Antibody Fv Variants Against UPF0225 Protein Rmet_0111

The target is UPF0225 protein Rmet_0111 from Cupriavidus metallidurans.

Target sequence: MTNKGRAGTGPAPCPCGNGAYDTCCGRFHRGEASPPTAEALMRSRYSAYVLGDVSWLRQTWHASTCPPDLSADPGTNWLGLTVKSHAQQDATHATVEFVARYKVGGRAHRLHELSRFVFESREPGEASRWLYVDGDLREPA

Starting Fv, numbered sequentially along each chain: VH: QVQLVQSGAEVKKPGASVKVSCKASGYLFLPQVDHWVRQAPGQGLEWMGYIQPNRGKTKYNEKFRGKATMTSDTSASTAYMELSSLRSDDTAVYYCARSLHHALSRLYWGQGTTVTVSS VL: DIVMTQSPSTLSASVGDRVTITCKASQDIDDDLAWYQQKPGKAPKLLISDASNLQSGVPSRFSGSGSGTEFTLTISSLQPDDFATYFCQQHKTLRLTFGQGTKLEIK

This is the structural model for those sequences.
Amino acid sequence: MTNKGRAGTGPAPCPCGNGAYDTCCGRFHRGEASPPTAEALMRSRYSAYVLGDVSWLRQTWHASTCPPDLSADPGTNWLGLTVKSHAQQDATHATVEFVARYKVGGRAHRLHELSRFVFESREPGEASRWLYVDGDLREPA
Amino acid sequence: QVQLVQSGAEVKKPGASVKVSCKASGYLFLPQVDHWVRQAPGQGLEWMGYIQPNRGKTKYNEKFRGKATMTSDTSASTAYMELSSLRSDDTAVYYCARSLHHALSRLYWGQGTTVTVSS
Amino acid sequence: DIVMTQSPSTLSASVGDRVTITCKASQDIDDDLAWYQQKPGKAPKLLISDASNLQSGVPSRFSGSGSGTEFTLTISSLQPDDFATYFCQQHKTLRLTFGQGTKLEIK
């Protein structure tokens, strides 16, 4: 039995839905640029969920709310992201409302969150960046 | 895999308070919810409320508002439930149980903490 | 609240028997129903989720069926390890509710 060869692959799509990974969220994950807005950060964090990139999630999480033993969610199949709104309340505070769809155990679910972000240094002496703080989970109607 | 370990059994006098702890391991990416559930001797399971461990946001069964206070300490990966003004009818086993916020079919249960209130 | 009503409250049976436990919901919960087994001094153990989804490590003699408001747990051939209390639980909402339980006793 021949091993299935990889089909010729074009640029991998970005999990967040905004074009090719390498030129979208991949730039941020590789450290080539910082997300310029809370929405860009939120999209890059969704892509990190899809890819199991724990390091990106931790480094973009505000220290006051970051779980100490964060790990990937095995058995989760991500189905897509819809950004419903974003608002910047001032120079250092923003919110993003999104829906992420996923499957666990063959059953589809929706994560609907109004997420809060701050623009500040994560460590003393570091440049300011957008950081995820927490959010309000919305229940289906 | 999520594992929940609760504090040990407690014996209290009426009027006292007690704080039960629930230490979790294996935080997941998806938002999680810690439920507290009561089981009085020989009785069924009764939902008391939940707390979102990394946000502190709570929802109480109205029956337990003012009786129970749920908190969390993210740095210790521990949820707490405190019962105040204990009476003999607060004698029960108290469970913590964790679920994903949007996938409630998979509760992970602590071993339970027996609280006995007697004079 | 979504009220969950189990029947029977107590069931006496022998090893090898087929038993059936029912659970009714006060409103439509689709297939958002779980079944638990609980032994004295132990936390509930999940057997079945989503009305019929048998959990890993649970013997195939356990099965669940139903949707909407009526649900059934069946044990096709009782084993000694199966004498316990069984609970249903709706998982449609974050405000969890449980059936009052069915104690399965040895005859």

Every structure and binding effect here is a computer prediction, not a measurement.

1. Problem: In the starting template, heavy-chain F29 sits among target Y49, G52, V54, L57 and L70 through D73, while heavy-chain A103 touches target H109. Would the F29Y, A103L variant lose its grip? Solution: Yes, its predicted grip loosens greatly, and the template stays. No reliable pose emerges. Tyrosine's hydroxyl may fit poorly in this largely nonpolar pocket, though A103L could also be responsible.

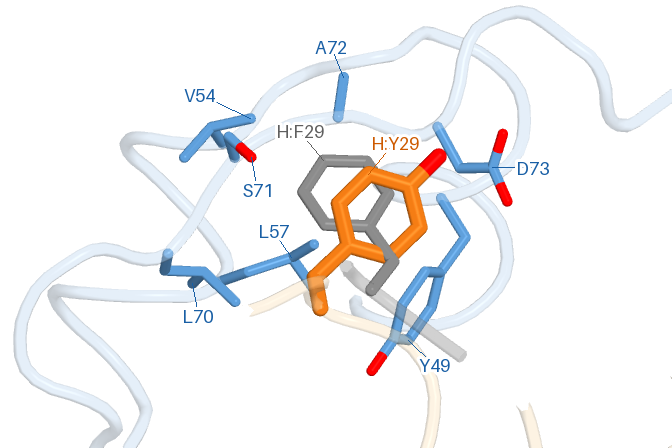
Heavy-chain F29Y near target Y49, L57 and L70, with the old side chain gray, the new one orange and target residues blue. Throughout, dashed lines are the polar contacts of just the one model drawn; the description keeps to bonds found in a majority of the models.

2. Problem: Heavy-chain Y27 touches target P67 and D69, heavy-chain F29 fills the pocket, and heavy-chain L30 and P31 cover target W78, Y102, L111 and L137. Do Y27H, F29Q, L30K and P31A improve complementarity? Solution: No, predicted binding worsens sharply. The placement becomes uncertain, plausibly because CDR-H1 gives up so much hydrophobic surface.

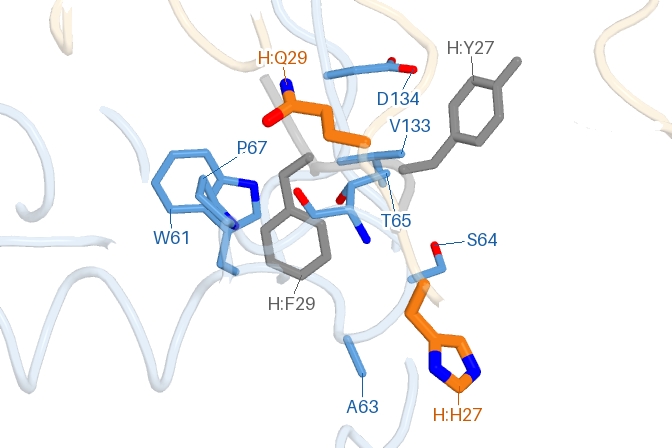
Heavy-chain F29Q and Y27H near target W61, T65 and P67, with the old binder overlaid on the new pose.

3. Problem: Can you tell whether heavy-chain F29N, in the pocket, and A103D, beside target H109, damage the interface? Solution: Yes, binding is expected to suffer badly. There is no dependable pose, but a small amide is probably a poor replacement for a buried ring.

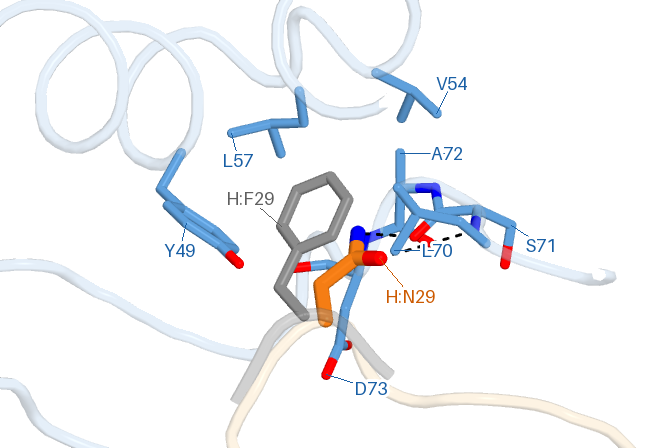
Heavy-chain F29N with target Y49, V54 and L70.

4. Problem: Heavy-chain H102 contacts target H109, R110 and L111, and light-chain D50 forms a salt bridge with target R107. Would H102L with D50N loosen the grip? Solution: No, the predicted grip tightens, and this becomes the template. The heavy-chain L102 backbone and neighboring H101 both hydrogen-bond to target Y102, while light-chain N50 bonds to the target G105 backbone. These gains may outweigh the lost salt bridge, though neither substitution is tested alone.

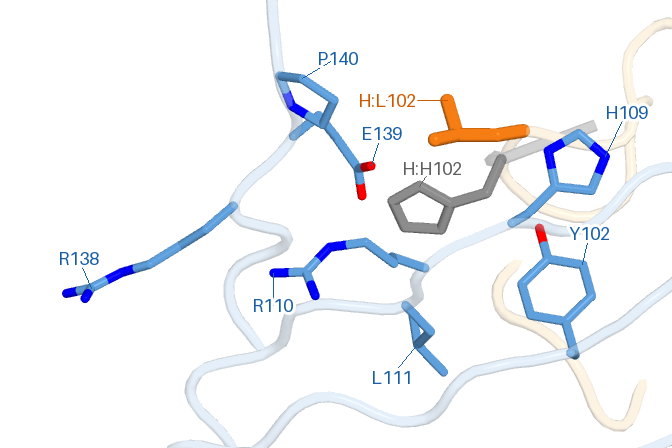
Heavy-chain H102L with target Y102, H109 and R110.

5. Problem: Heavy-chain Y27 grazes target D69 and S71, heavy-chain F29 occupies the pocket, and heavy-chain H101 and R106 meet target Y102 and V104, respectively. Do Y27D, F29W, H101K and R106S improve the fit? Solution: No, computed binding is far worse. No trustworthy pose results. Tryptophan may overfill the pocket, but the charge changes could also matter.

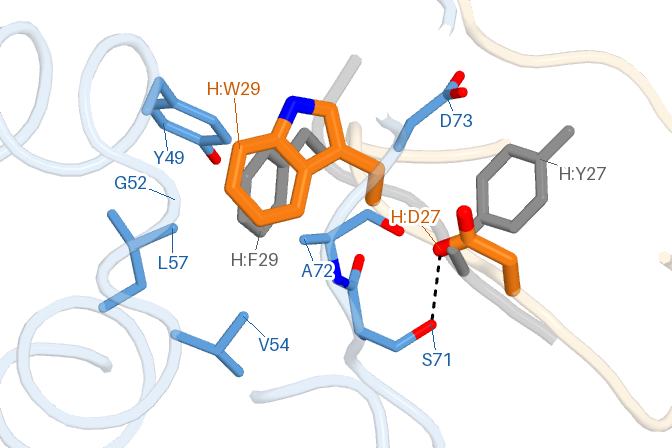
Heavy-chain F29W and Y27D with target Y49, V54 and S71.

6. Problem: Do heavy-chain F29L, in the pocket, and H101Y, beside target Y102 and L111, harm the interface? Solution: Yes, binding is predicted to suffer. The pose shifts, heavy-chain L29 misses target G52 and V54, and heavy-chain Y101 lies against target L137 without bonding to target Y102. Poorer pocket filling is one likely cause.

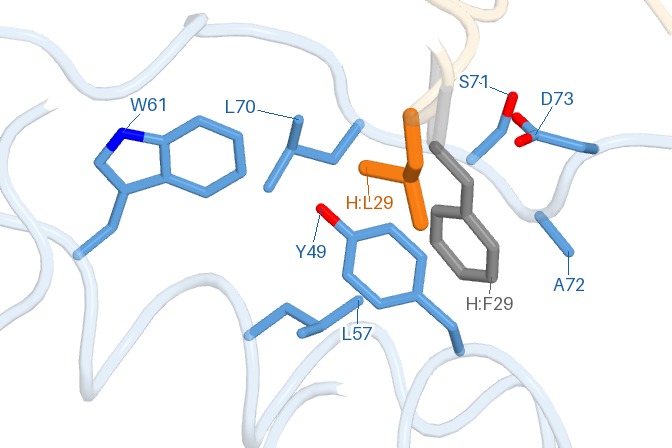
Heavy-chain F29L with target Y49, L57 and L70.

7. Problem: Heavy-chain H101 and L102 bond to target Y102, light-chain N50 bonds to target G105, and light-chain L94 brushes target E139. Would heavy-chain H101F and L102N with light-chain N50D and L94H weaken the grip? Solution: No, the predicted grip tightens greatly, and all four enter the template. Heavy-chain F101 lies along target L137, R138 and E139, and heavy-chain N102 bonds to the target R110 backbone. Light-chain D50 regains its salt bridge to target R107, and light-chain H94 meets target E139 and P140. Broader packing and charge pairing may both contribute.

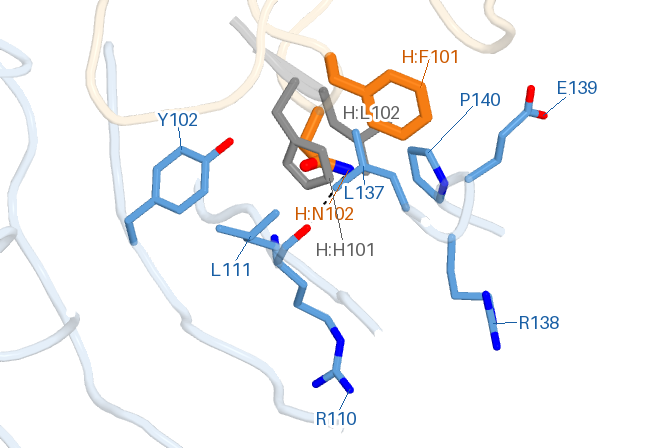
Heavy-chain L102N and H101F with target R110, L137 and E139.

8. Problem: Heavy-chain L28 rests on target D73, and light-chain D50 pairs with target R107. Do L28R and D50Q improve complementarity? Solution: No, predicted binding is about the same, so the template stays. Heavy-chain R28 gains a salt bridge to target D73, while light-chain Q50 touches target R107 without one. The gain and loss may cancel.

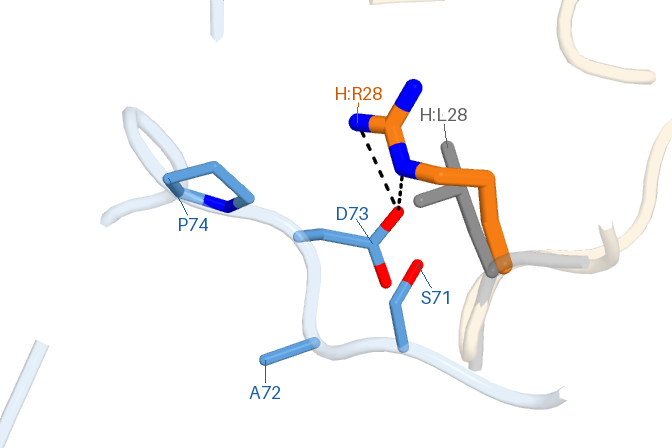
Heavy-chain L28R with target D73 and P74.

9. Problem: Heavy-chain F29 fills the pocket, and light-chain H94 touches target E139 and P140. Can you tell whether F29L and H94L damage the interface? Solution: Yes, modelled binding suffers. Heavy-chain L29 again misses target G52 and V54, and light-chain L94 loses target P140, suggesting that reduced packing is the cause.

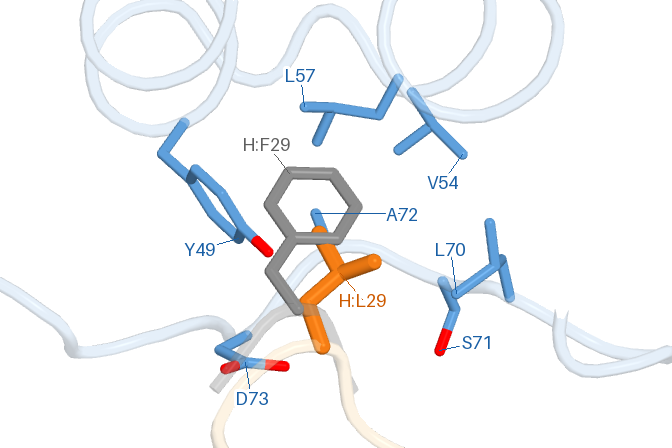
Heavy-chain F29L with target Y49, V54 and L57.

10. Problem: Heavy-chain F101 covers target L137 through E139, and heavy-chain N102 bonds to target H109 and R110. Would the F101K, N102I variant lose grip? Solution: Yes, its predicted grip loosens drastically. The binder cannot be placed reliably, perhaps because an aromatic surface and a hydrogen-bonding side chain disappear together.

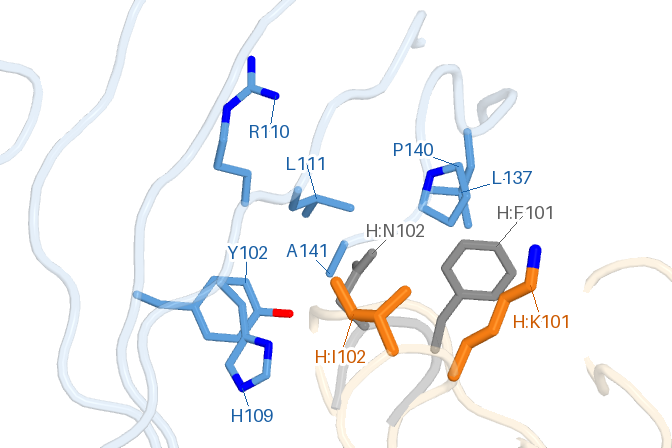
Heavy-chain N102I and F101K with target H109, R110 and L137.

11. Problem: Heavy-chain Q52 just reaches target L137, and heavy-chain A103 touches target H109. Do Q52I and A103P improve the fit? Solution: Yes, predicted binding improves, and both join the template. Heavy-chain I52 settles against target L137, while heavy-chain P103 stays on target H109. Isoleucine plausibly suits its nonpolar partner and proline may stiffen CDR-H3, but their effects are not separated.

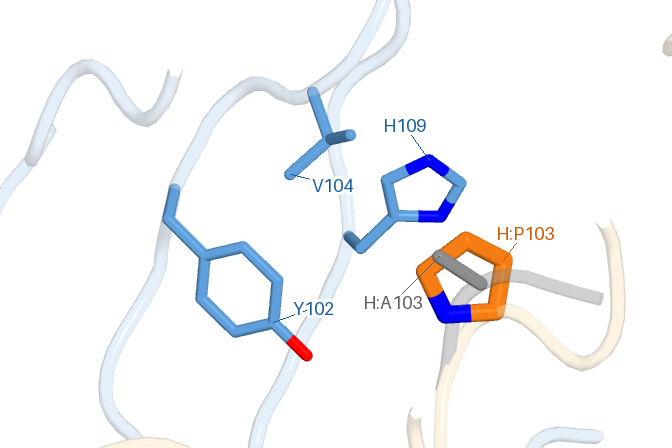
Heavy-chain A103P with target Y102, V104 and H109.

12. Problem: Do heavy-chain F29S, in the pocket, and P103T, against target H109, damage the interface? Solution: Yes, binding is expected to suffer severely. Heavy-chain S29 keeps the backbone hydrogen bonds but loses target G52, V54 and L57. New side-chain bonds, from the serine to target D73 and the threonine to target Y102, apparently cannot replace that packing.

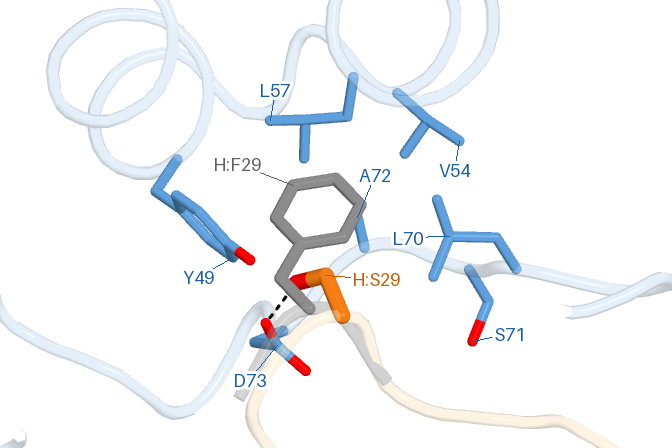
Heavy-chain F29S with target Y49, L70 and D73.

13. Problem: Heavy-chain Y50 skims target E139, and light-chain H94 lies against target E139 and P140. Would Y50N with H94G loosen the grip? Solution: No, the predicted grip stays about the same, and the template is kept. Neither new residue makes lasting target contact, which suggests that both positions are peripheral.

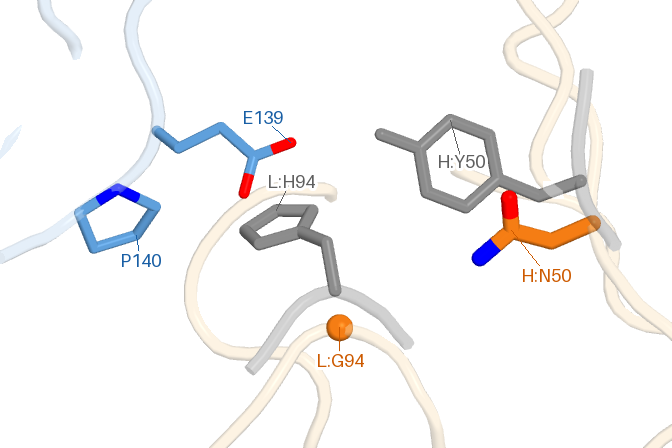
Light-chain H94G and heavy-chain Y50N with target E139 and P140.

14. Problem: Heavy-chain L28, F29 and P103 meet target D73, the pocket and target H109, respectively, and light-chain H94 meets target E139 and P140. Do L28S, F29L, P103D and H94L improve complementarity? Solution: No, computed binding worsens greatly. These positions keep most of their partners, so their contacts explain little. Losing the ring may matter, as may the broken salt bridge between heavy-chain K59 and target E139.

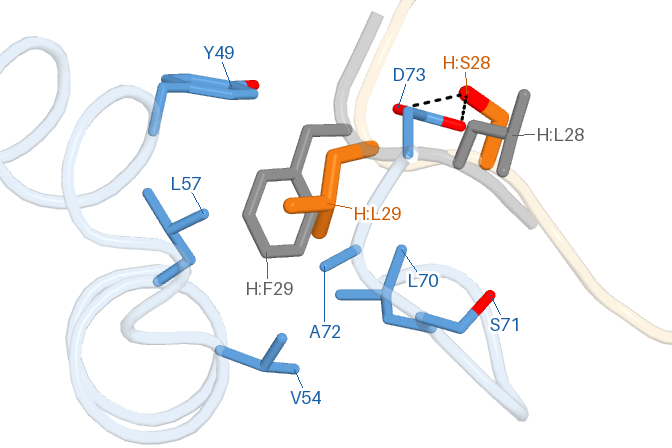
Heavy-chain F29L and L28S with target Y49, L70 and D73.

15. Problem: Heavy-chain G26 grazes target D69, and heavy-chain N102 contacts target Y102, R110 and P140. Can you tell whether G26K and N102W harm the interface? Solution: Predicted binding roughly holds, and the template stays. Heavy-chain K26 leans on target D69 and S71, while heavy-chain W102 keeps target Y102 and P140 but loses the R110 bond. Both sites seem to have room for bulk.

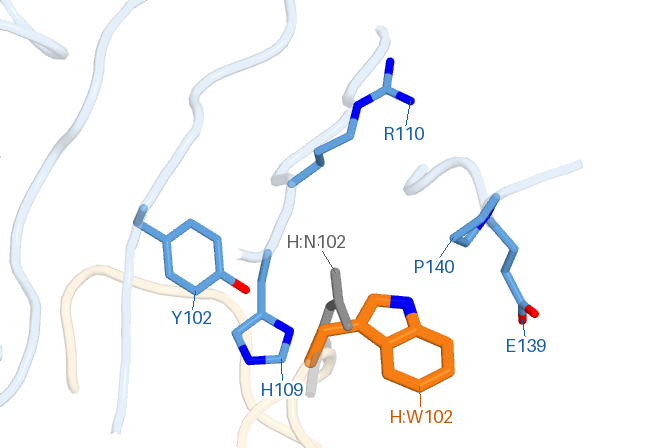
Heavy-chain N102W with target Y102, R110 and P140.

16. Problem: Heavy-chain G26 lightly touches target D69, and light-chain D50 pairs with target R107. Would G26I with D50A lose grip? Solution: Yes, the modelled grip loosens. Heavy-chain I26 reaches target S71, but light-chain A50 scarcely contacts target R107. The salt bridge may be lost without enough compensation, although G26I could contribute.

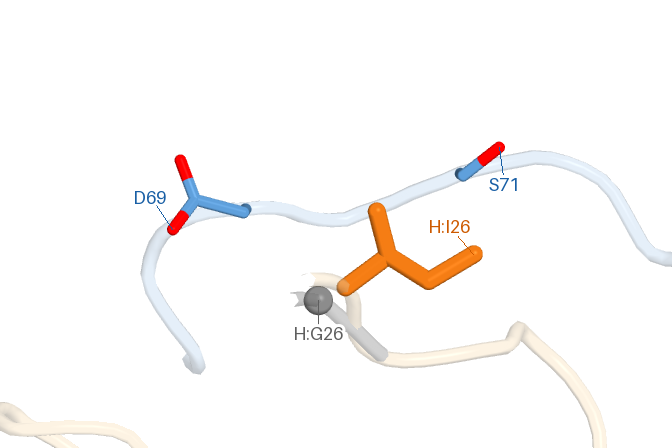
Heavy-chain G26I with target D69 and S71.

17. Problem: With heavy-chain I52 and P103 now in the template, do heavy-chain F29L, in the pocket, and light-chain H94L, beside target E139 and P140, improve the fit? Solution: No, predicted binding is far worse. Light-chain L94 keeps both partners, whereas heavy-chain L29 loses target G52 and V54 and its backbone bonds to target Y49 and D73. Since round 13 tolerates glycine at light-chain 94, F29L is the likelier cause.

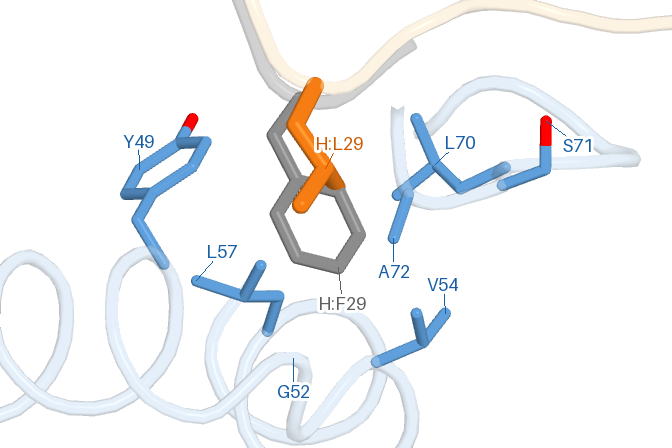
Heavy-chain F29L with target G52, V54 and L57.

The best design overall is the round 11 template, predicted to bind far better than the start. It carries heavy-chain Q52I, H101F, H102N and A103P, and light-chain L94H.

Final sequence: VH: QVQLVQSGAEVKKPGASVKVSCKASGYLFLPQVDHWVRQAPGQGLEWMGYIIPNRGKTKYNEKFRGKATMTSDTSASTAYMELSSLRSDDTAVYYCARSLFNPLSRLYWGQGTTVTVSS VL: DIVMTQSPSTLSASVGDRVTITCKASQDIDDDLAWYQQKPGKAPKLLISDASNLQSGVPSRFSGSGSGTEFTLTISSLQPDDFATYFCQQHKTHRLTFGQGTKLEIK

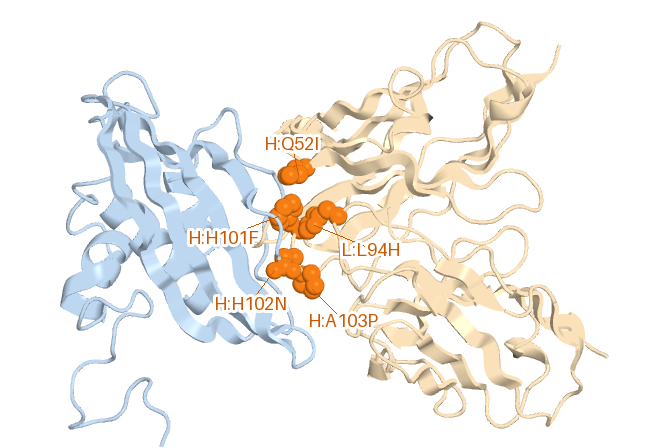
The final complex, with the target pale blue, the binder pale orange and side chains that differ from the start as orange spheres.

Above all, the predictions favor phenylalanine at heavy-chain 29, in the pocket lined by target Y49, G52, V54, L57 and L70. Every variant with a smaller, larger or more polar residue there fares worse, although each also carries other substitutions. Nearby, CDR-H1 backbone bonds to target D69, S71 and D73 appear to steady the loop, and nonpolar heavy-chain L30 and P31 cover target W78, Y102 and L111.

They also favor hydrophobic side chains around target L137, supplied by heavy-chain I52 and F101, together with heavy-chain P103 against target H109. Complementary charges complete the interface: light-chain D31 and D50 face target R107, and heavy-chain R55 and K59 face target E113 and E139. Heavy-chain 50 and 102 and light-chain 94 appear more permissive.

The predictions argue against replacing heavy-chain F29 or giving up the target R107 salt bridge without a compensating contact. Lysine at heavy-chain 101 and aspartate at heavy-chain 103 also warrant caution, since both occur only in combinations that fare far worse.